The target is a tetratricopeptide repeat protein from Cystobacterineae: MSLRKDFIERAIEQFVAAIASILRARKEKRYGDARALIRETALSVLGMEYGTLTLADAESTSRLLGTHARVRMLARLVREDGELMREQGDPLTADSRFLLALELYLEAVSLGLNPDTEDATAIAELRGVTDPAALSERHQRMLAQA

The starting antibody Fv, numbered sequentially along each chain: VH: QVQLQESGPGLVKPSETLSLTCTVSGFSISDASNHWVRQAPGKGLEWLGVIFPSGLTTYNTPFTSRLTISVDTSKNQFSLKLSSVTAADTAVYYCARGIEGAFDHWGQGTLVTVSS VL: EIVLTQSPDFQSVTPKEKVTITCRASQSVDDDLHWYQQKPDQSPKLLIKHASTLVSGIPSRFSGSGSGTDFTLTINSLEAEDAATYYCQQGFNNRSTFGQGTKLEIK

Predicted structure:
């Protein structure tokens, strides 16, 4: 196995395992553990503090991350964060996270992501809970062309 | 019933590597954060670090260059290696389960003595 | 690093009296502050989690209060078996720390 392939495969494996752990923690209502995993995953896999990544707009964050794979990973983390906020009774924060997650998925597609079935399902679910008028004009255009 | 148990050598020579394993039962280590804590004789509790089931780790700052925590989910175990030990590393070592920031279950502890 | 400072370091108390132990954090830990009892030659035992939630099986004479930076463990009507060292611990930001401990002796 080449050294470069080993690093990429380990990062993907860590991300997949982290998502599974986040989902288990949420199912068990361990929301603190789920939030901690989101933060650690962003720092370890994306190299940035999660709070910093969620303060900027999706376009700026996409340019900072640079690749559709990293943008897609953030989109997934933000979507899970939205689910945590909704279950904890904070629908305003949840809606903000779902909007950001949808915009990040659209940015990943614009960077060359070819959505798999899971991505397509996530985008469809996010469209179902997001007011189209709340999207930026850039992302409204992206969604109309999709 | 949740149980954790530390195992490993009780005597380690200076400059060598201290190696311990925590075996857990009554829960999957995939469902918790997995911690190491130590206590030097007559002293307080000192947190060493955590490993998540994904392999993500966070170490207490003084130990970042010497400490490795690893996990084996198939054996329901996690491990500690502390390199280049000195007499200052003589302590009782505990493994503990972390749930929502608290350590709700602890192993019995194992004394590791660093001595020639 | 979040430093936890307990007070007092040591206290000798008559049975049936009320004991108060404080823990001050160097920055806010919200309610992610937990209390442990450790008797000689034993593992620590979780008493109170998230500042004020009594753990199942712990006697109701134990209680916790506080949030942010200032926390208190209270033992009402102290019993002889409560002689131990007590620690606070924070789990904020995945970098846990412990207070230095409070040794409690019974007169």
């Amino acid at each position: 196995m080449s050294l470069r392939k080993d690093f990429i495969e380990r990062a993907i494996e860590q991300f997949v395992a982290a998502i599974a752990s986040i989902l288990r923690a949420r199912k068990e209502k361990r929301y603190g553990d789920a939030r901690a995993l989101i933060r650690e995953t962003a720092l370890s896999v994306l190299g940035m503090e999660y709070g910093t990544l969620t303060l900027a707009d999706a376009e700026s964050t996409s340019r900072l991350l640079g690749t559709h794979a990293r943008v897609r990973m953030l989109a997934r983390l933000v979507r899970e964060d939205g689910e945590l906020m909704r279950e904890q009774g904070d629908p305003l924060t949840a809606d903000s996270r779902f909007l950001l997650a949808l915009e990040l998925y659209l940015e990943a597609v614009s960077l060359g992501l070819n959505p798999d079935t899971e991505d397509a399902t996530a985008i469809a679910e996010l469209r179902g809970v997001t007011d189209p008028a709340a999207l930026s004009e850039r992302h409204q255009r992206m969604l109309a062309q999709a | 019933q949740v149980q954790l148990q530390e195992s490993g050598p009780g005597l380690v020579k200076p400059s060598e590597t201290l190696s311990l394993t925590c075996t857990v039962s009554g829960f999957s280590i995939s469902d918790a954060s997995n911690h190491w804590v130590r206590q030097a004789p007559g002293k307080g509790l000192e947190w060493l670090g955590v490993i998540f089931p994904s392999g993500l780790t966070t170490y207490n700052t003084p130990f970042t260059s010497r400490l490795t925590i690893s996990v084996d989910t198939s054996k329901n175990q996690f491990s500690l290696k502390l390199s280049s030990v000195t007499a200052a590393d003589t302590a009782v070592y505990y493994c503990a389960r972390g749930i929502e920031g608290a350590f709700d279950h602890w192993g019995q502890g194992t004394l590791v003595t660093v001595s020639s | 690093e979040i430093v936890l400072t307990q007070s007092p370091d040591f206290q000798s108390v008559t049975p049936k009296e009320k004991v108060t132990i404080t823990c001050r954090a160097s920055q806010s830990v919200d309610d992610d502050l937990h209390w442990y009892q450790q008797k000689p030659d034993q593992s620590p035992k979780l008493l109170i989690k998230h500042a004020s939630t009594l753990v199942s099986g712990i006697p109701s004479r134990f209680s916790g209060s506080g949030s942010g930076t200032d926390f208190t463990l209270t033992i009402n009507s102290l019993e002889a078996e409560d002689a131990a060292t007590y620690y606070c611990q924070q789990g904020f930001n995945n970098r846990s720390t412990f207070g230095q401990g409070t040794k409690l002796e019974i007169k």

All structures and binding outcomes here are computed, not measured.

Q: Is VH D31R/E100R with VL N94H worth keeping?

A: No, predicted binding falls sharply, with no reliable pose. In the starting design, VH Asp31 forms a salt bridge with target Arg24, VH Glu100 lies against target Arg30, and VL Asn94 hydrogen-bonds to target Glu40. Placing arginines beside arginines plausibly causes repulsion.

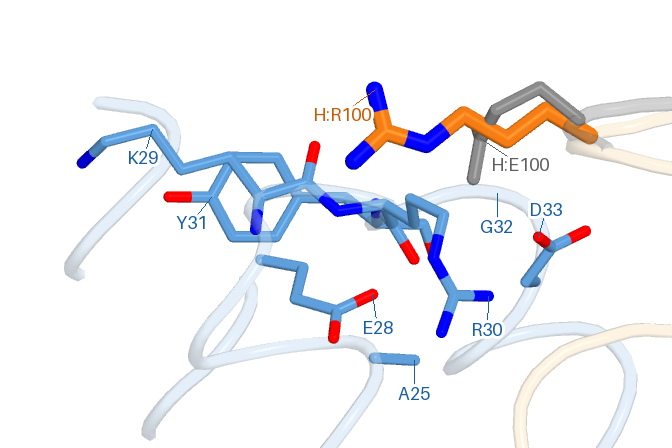
VH E100R overlaid on the earlier pose near target Arg30 and Asp33, with the old side chain gray, the new orange and the target blue. Here and below, any dashes link polar atoms that lie close in one sampled model; the text counts only contacts that most of the models share.

Q: Better, worse or tie for VH I99Y/E100D with VL N94G?

A: Far worse, by prediction. VH Ile99 and Glu100 originally rest against target Arg30, while glycine at VL 94 removes the side chain reaching target Glu40. The candidate cannot be placed confidently, so the cause is unclear.

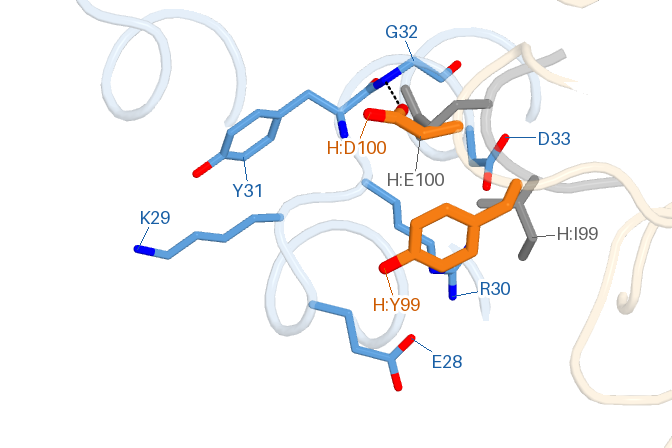
VH I99Y/E100D near target Arg30, Gly32 and Asp33.

Q: Does VH S54M/G55T with VL N94R improve on the starting design?

A: No, computed binding declines steeply, and the pose is uncertain. Small VH Ser54 sits against target Ala17 and Ala18, with VH Gly55 grazing target Gln14. Larger residues may crowd that helix, though replacing VL Asn94 could also matter.

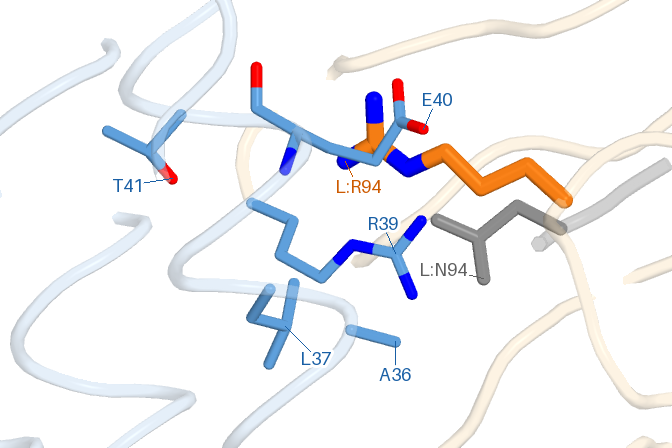
VL N94R overlaid on the earlier pose near target Arg39 and Glu40.

Q: Does VH D31E/P53S/E100D bind more tightly than the starting design?

A: Yes, more tightly in the model, and it becomes the current lead. VH Glu31 keeps the bridge to target Arg24, and VH Ser53, like the proline, only brushes target Ser21. In CDR-H3, Asp100 preserves hydrogen bonds to the backbone of target Gly32 and Asp33. Some packing is lost elsewhere, so the contacts do not explain the gain.

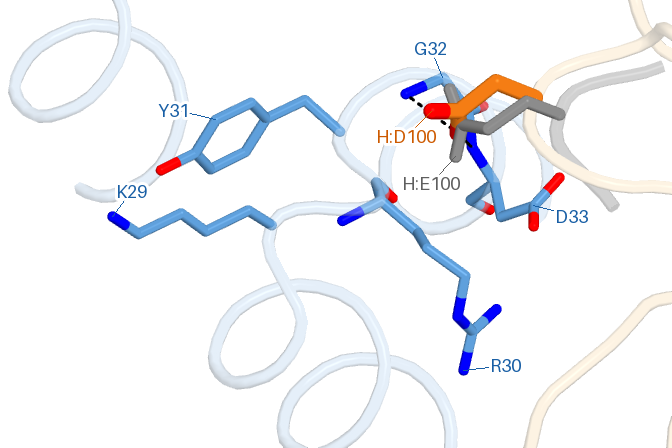
VH E100D beside target Arg30, Gly32 and Asp33.

Q: Is VH E31D/G98H/D100Y a weaker or stronger partner?

A: Much weaker, the prediction suggests, and differently docked. VH Tyr100 lies against target Asp33 and Leu37, VH His98 grazes target Glu40, and VH Asp31 has no steady partner. Losing the hydrogen bonds of VH Asp100 may unseat the loop.

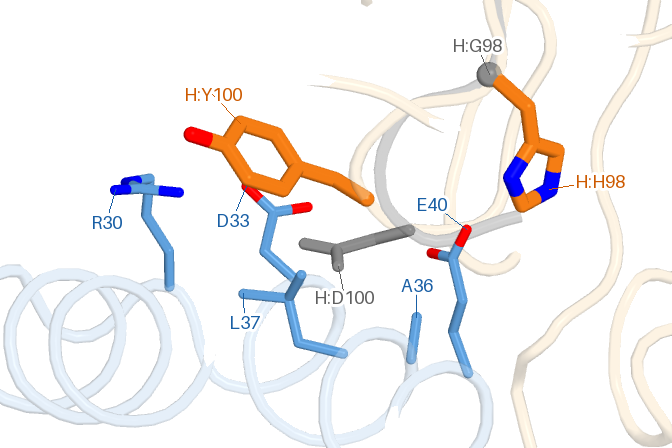
VH G98H/D100Y near target Asp33, Leu37 and Glu40, with the old binder overlaid on the new pose.

Q: How does VH E31Q/S53L stack up against the current lead?

A: Behind it on predicted binding. Neutral VH Gln31 loses the salt bridge to target Arg24, while VH Leu53 still only skims target Ser21. The missing charge pair may outweigh the contacts gained by VH Ser54 and Thr58.

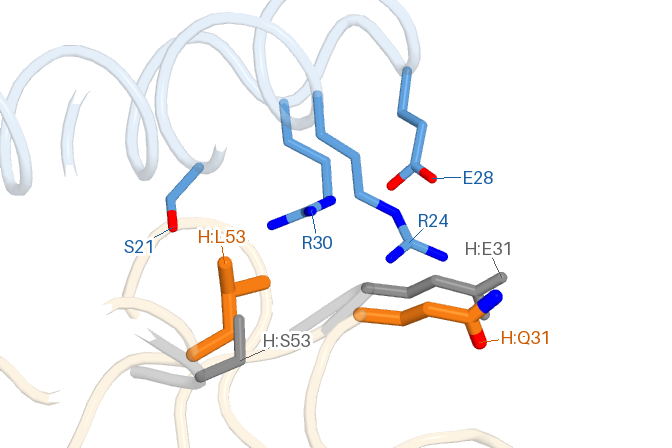
VH E31Q/S53L near target Ser21 and Arg24.

Q: Would VH E31D/S33N be worth adopting?

A: Yes, predicted binding improves, making this the current lead. In CDR-H1, Asp31 retains the bridge to target Arg24, and Asn33 hydrogen-bonds to target Asp33, which serine hardly reaches. VH Ser30 adds a backbone hydrogen bond to target Arg24, and VH Phe52 gains packing against target Ala36 and Glu40. Any of these may contribute.

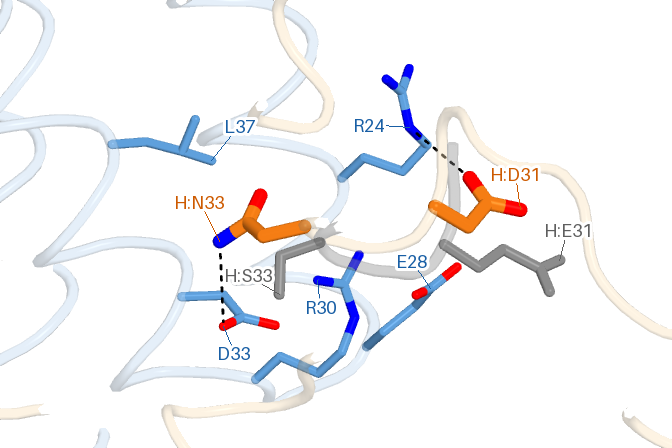
VH E31D/S33N near target Arg24 and Asp33.

Q: Does VH S54Y/D100Y rate as better, worse or a tie?

A: Far worse in the computation, with no dependable pose. In the current lead, VH Ser54 nestles by target Ala18 and Ser21, and VH Asp100 bonds to the target backbone. Tyrosine may be too bulky for either site.

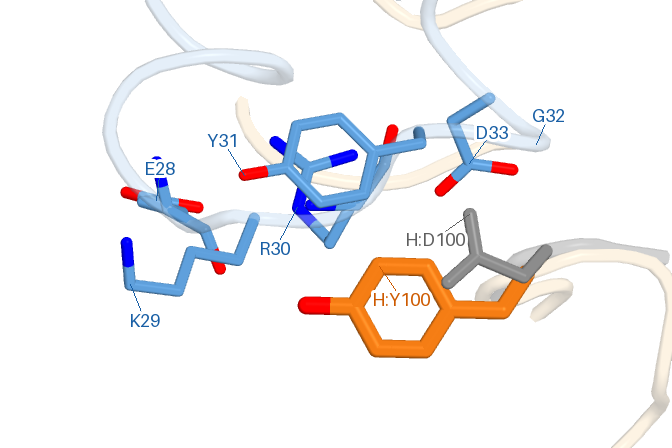
VH D100Y overlaid on the earlier pose near target Arg30 and Gly32.

Q: Compared with the current lead, does VL D30E/F92I/N94G improve binding?

A: Yes, modelled binding improves, and all three changes carry forward. In CDR-L1, the longer Glu30 forms a salt bridge with target Arg35, where aspartate has no steady contact. The CDR-L3 changes give up hydrogen bonds to target Ala36, Arg39 and Glu40, but VL Arg95 now pairs with that glutamate. The new charge pairs plausibly outweigh the losses.

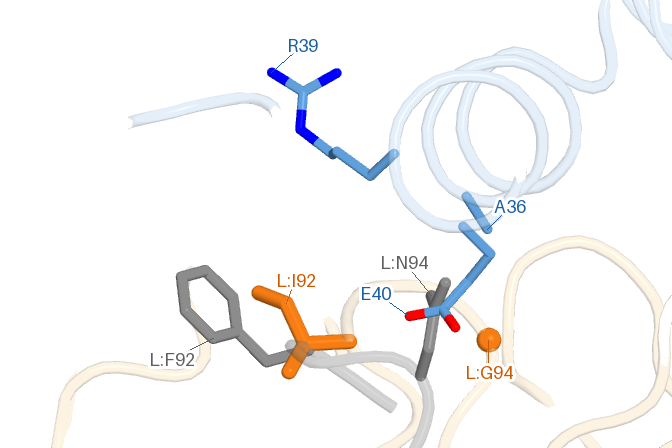
VL F92I/N94G near target Ala36, Arg39 and Glu40.

Q: Does VH S30T/G98Y hold the target more tightly?

A: No, far less tightly by prediction, and its placement is unresolved. VH Ser30 makes a backbone hydrogen bond with target Arg24, and VH Gly98 just grazes target Asp33. A ring replacing glycine could crowd or reshape CDR-H3, though neither change is tested alone.

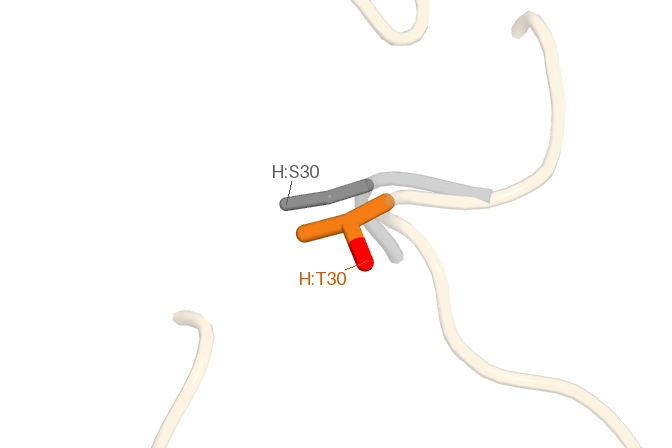
VH S30T, with no target residue close enough to draw.

Q: Does VH F52I/L56Y/D100L make a weaker or stronger partner?

A: A much weaker one, it appears from the model, which finds no convincing pose. VH Phe52 and Leu56 normally cover the target helix between Ala36 and Ser44. Reshaping them may spoil that fit, and leucine's side chain cannot hydrogen-bond as VH Asp100 does.

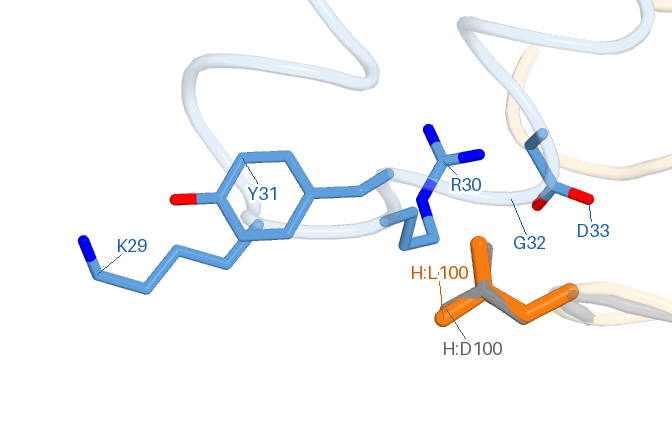
VH D100L overlaid on the earlier pose near target Gly32 and Asp33.

Q: Where does VH S53T/D100F stand against the current lead?

A: Far behind in predicted binding, with an altered pose. VH Thr53 loses serine's faint contacts, and VH Phe100 trades hydrogen bonds for packing against target Asp33 and Leu37. This echoes the earlier tyrosine, suggesting that a ring is a poor substitute for the acid.

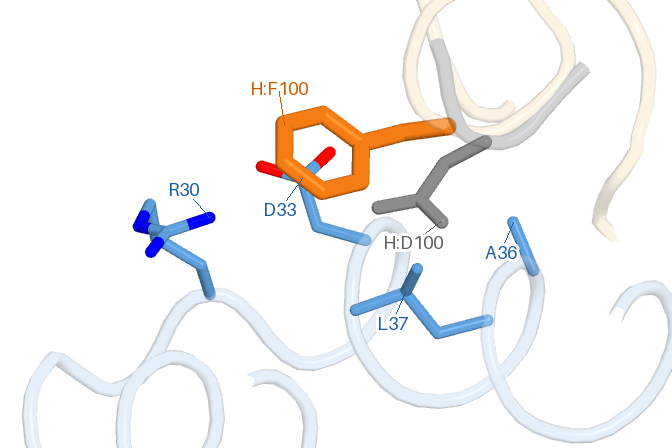
VH D100F near target Asp33 and Leu37, with the old binder overlaid on the new pose.

Q: If VH D31E/F52W were adopted, would it be worth keeping?

A: No, computed binding declines. VH Trp52 covers the same target residues as phenylalanine, but VH Glu31 loses the bridge to target Arg24, and VH Leu56 leaves target Glu40. Glutamate makes that bridge in an earlier lead, so the larger ring may be nudging the interface.

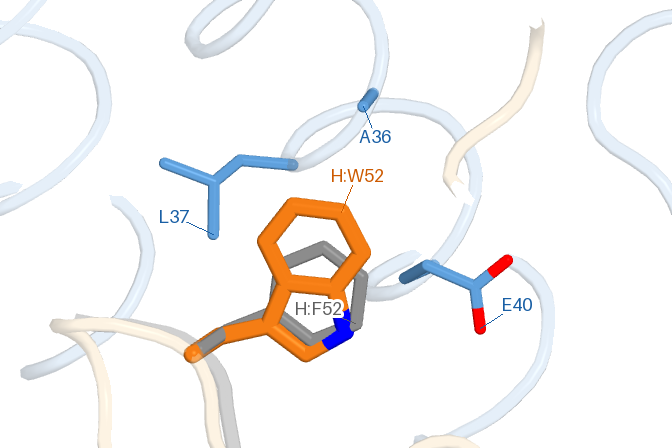
VH F52W near target Ala36, Leu37 and Glu40.

Q: Which tag fits VH D31P/S53R/L56F: better, worse or tie?

A: Worse, by a wide predicted margin, with no trustworthy pose. Proline removes the acid facing target Arg24, arginine adds bulk and charge near target Ser21, and phenylalanine replaces the leucine lying against target Glu40 and Ser44. Each could contribute.

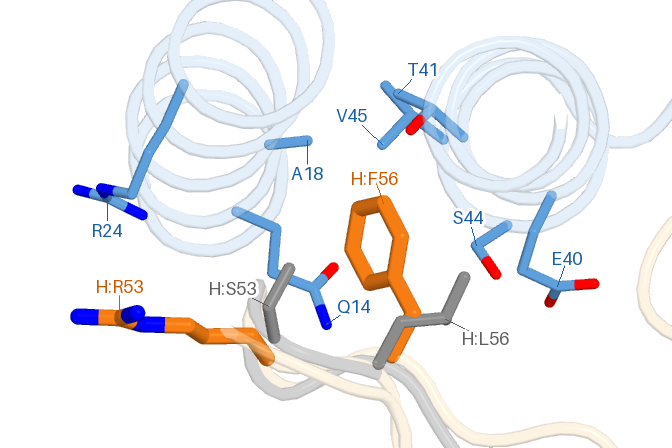
VH S53R/L56F near target Arg24, Glu40 and Ser44.

Q: Does binding improve with VH F52M/D100G/G101S?

A: No, it is predicted to drop greatly, and no clear pose emerges. The candidate loses both the ring against target Leu37 and the acid bonding to the target backbone, either of which may matter. VH Gly101 only brushes target Asp33, though serine could alter the loop's shape.

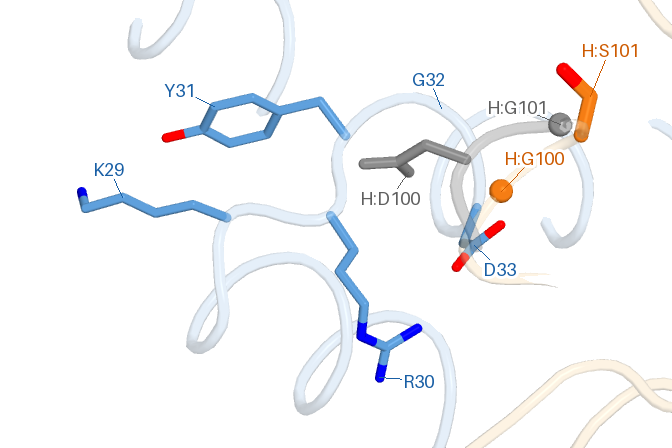
VH D100G/G101S overlaid on the earlier pose near target Gly32 and Asp33.

The best design overall carries VH S33N/P53S/E100D and VL D30E/F92I/N94G, and is predicted to bind far better than the start, with a confidently modelled interface: VH: QVQLQESGPGLVKPSETLSLTCTVSGFSISDANNHWVRQAPGKGLEWLGVIFSSGLTTYNTPFTSRLTISVDTSKNQFSLKLSSVTAADTAVYYCARGIDGAFDHWGQGTLVTVSS VL: EIVLTQSPDFQSVTPKEKVTITCRASQSVEDDLHWYQQKPDQSPKLLIKHASTLVSGIPSRFSGSGSGTDFTLTINSLEAEDAATYYCQQGINGRSTFGQGTKLEIK

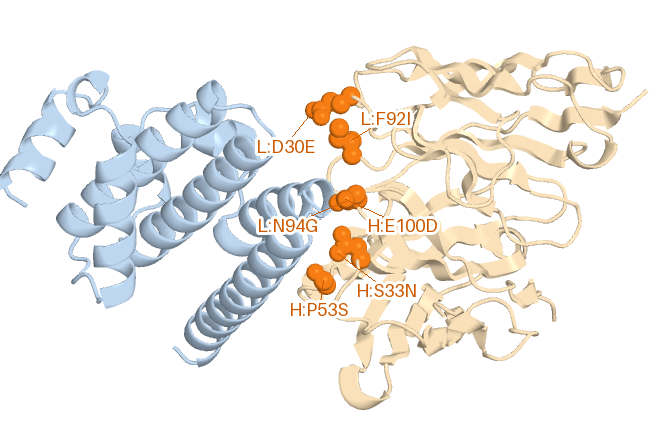
The final complex, with the target pale blue, the binder pale orange and side chains that differ from the start as orange spheres.

The predictions favor acids at VH 31 and VL 30 facing target Arg24 and Arg35, and VL Arg95 facing target Glu40. They also favor an acid at VH 100, which bonds to the backbone of target Gly32 and Asp33 despite the latter's like charge. Polar VH Asn33 and Thr58 supply hydrogen bonds to target Asp33 and Glu40. Hydrophobic VH Phe52 and Leu56 cover the helix around target Glu40, VH Ile99 rests on target Arg30, and small VH Ser54 fits beside target Ala18.

They disfavor removing the acid at VH 31 or 100 and adding bulk at VH 52, 53, 54, 56 or 98, although each of these warnings rests on candidates with several changes at once.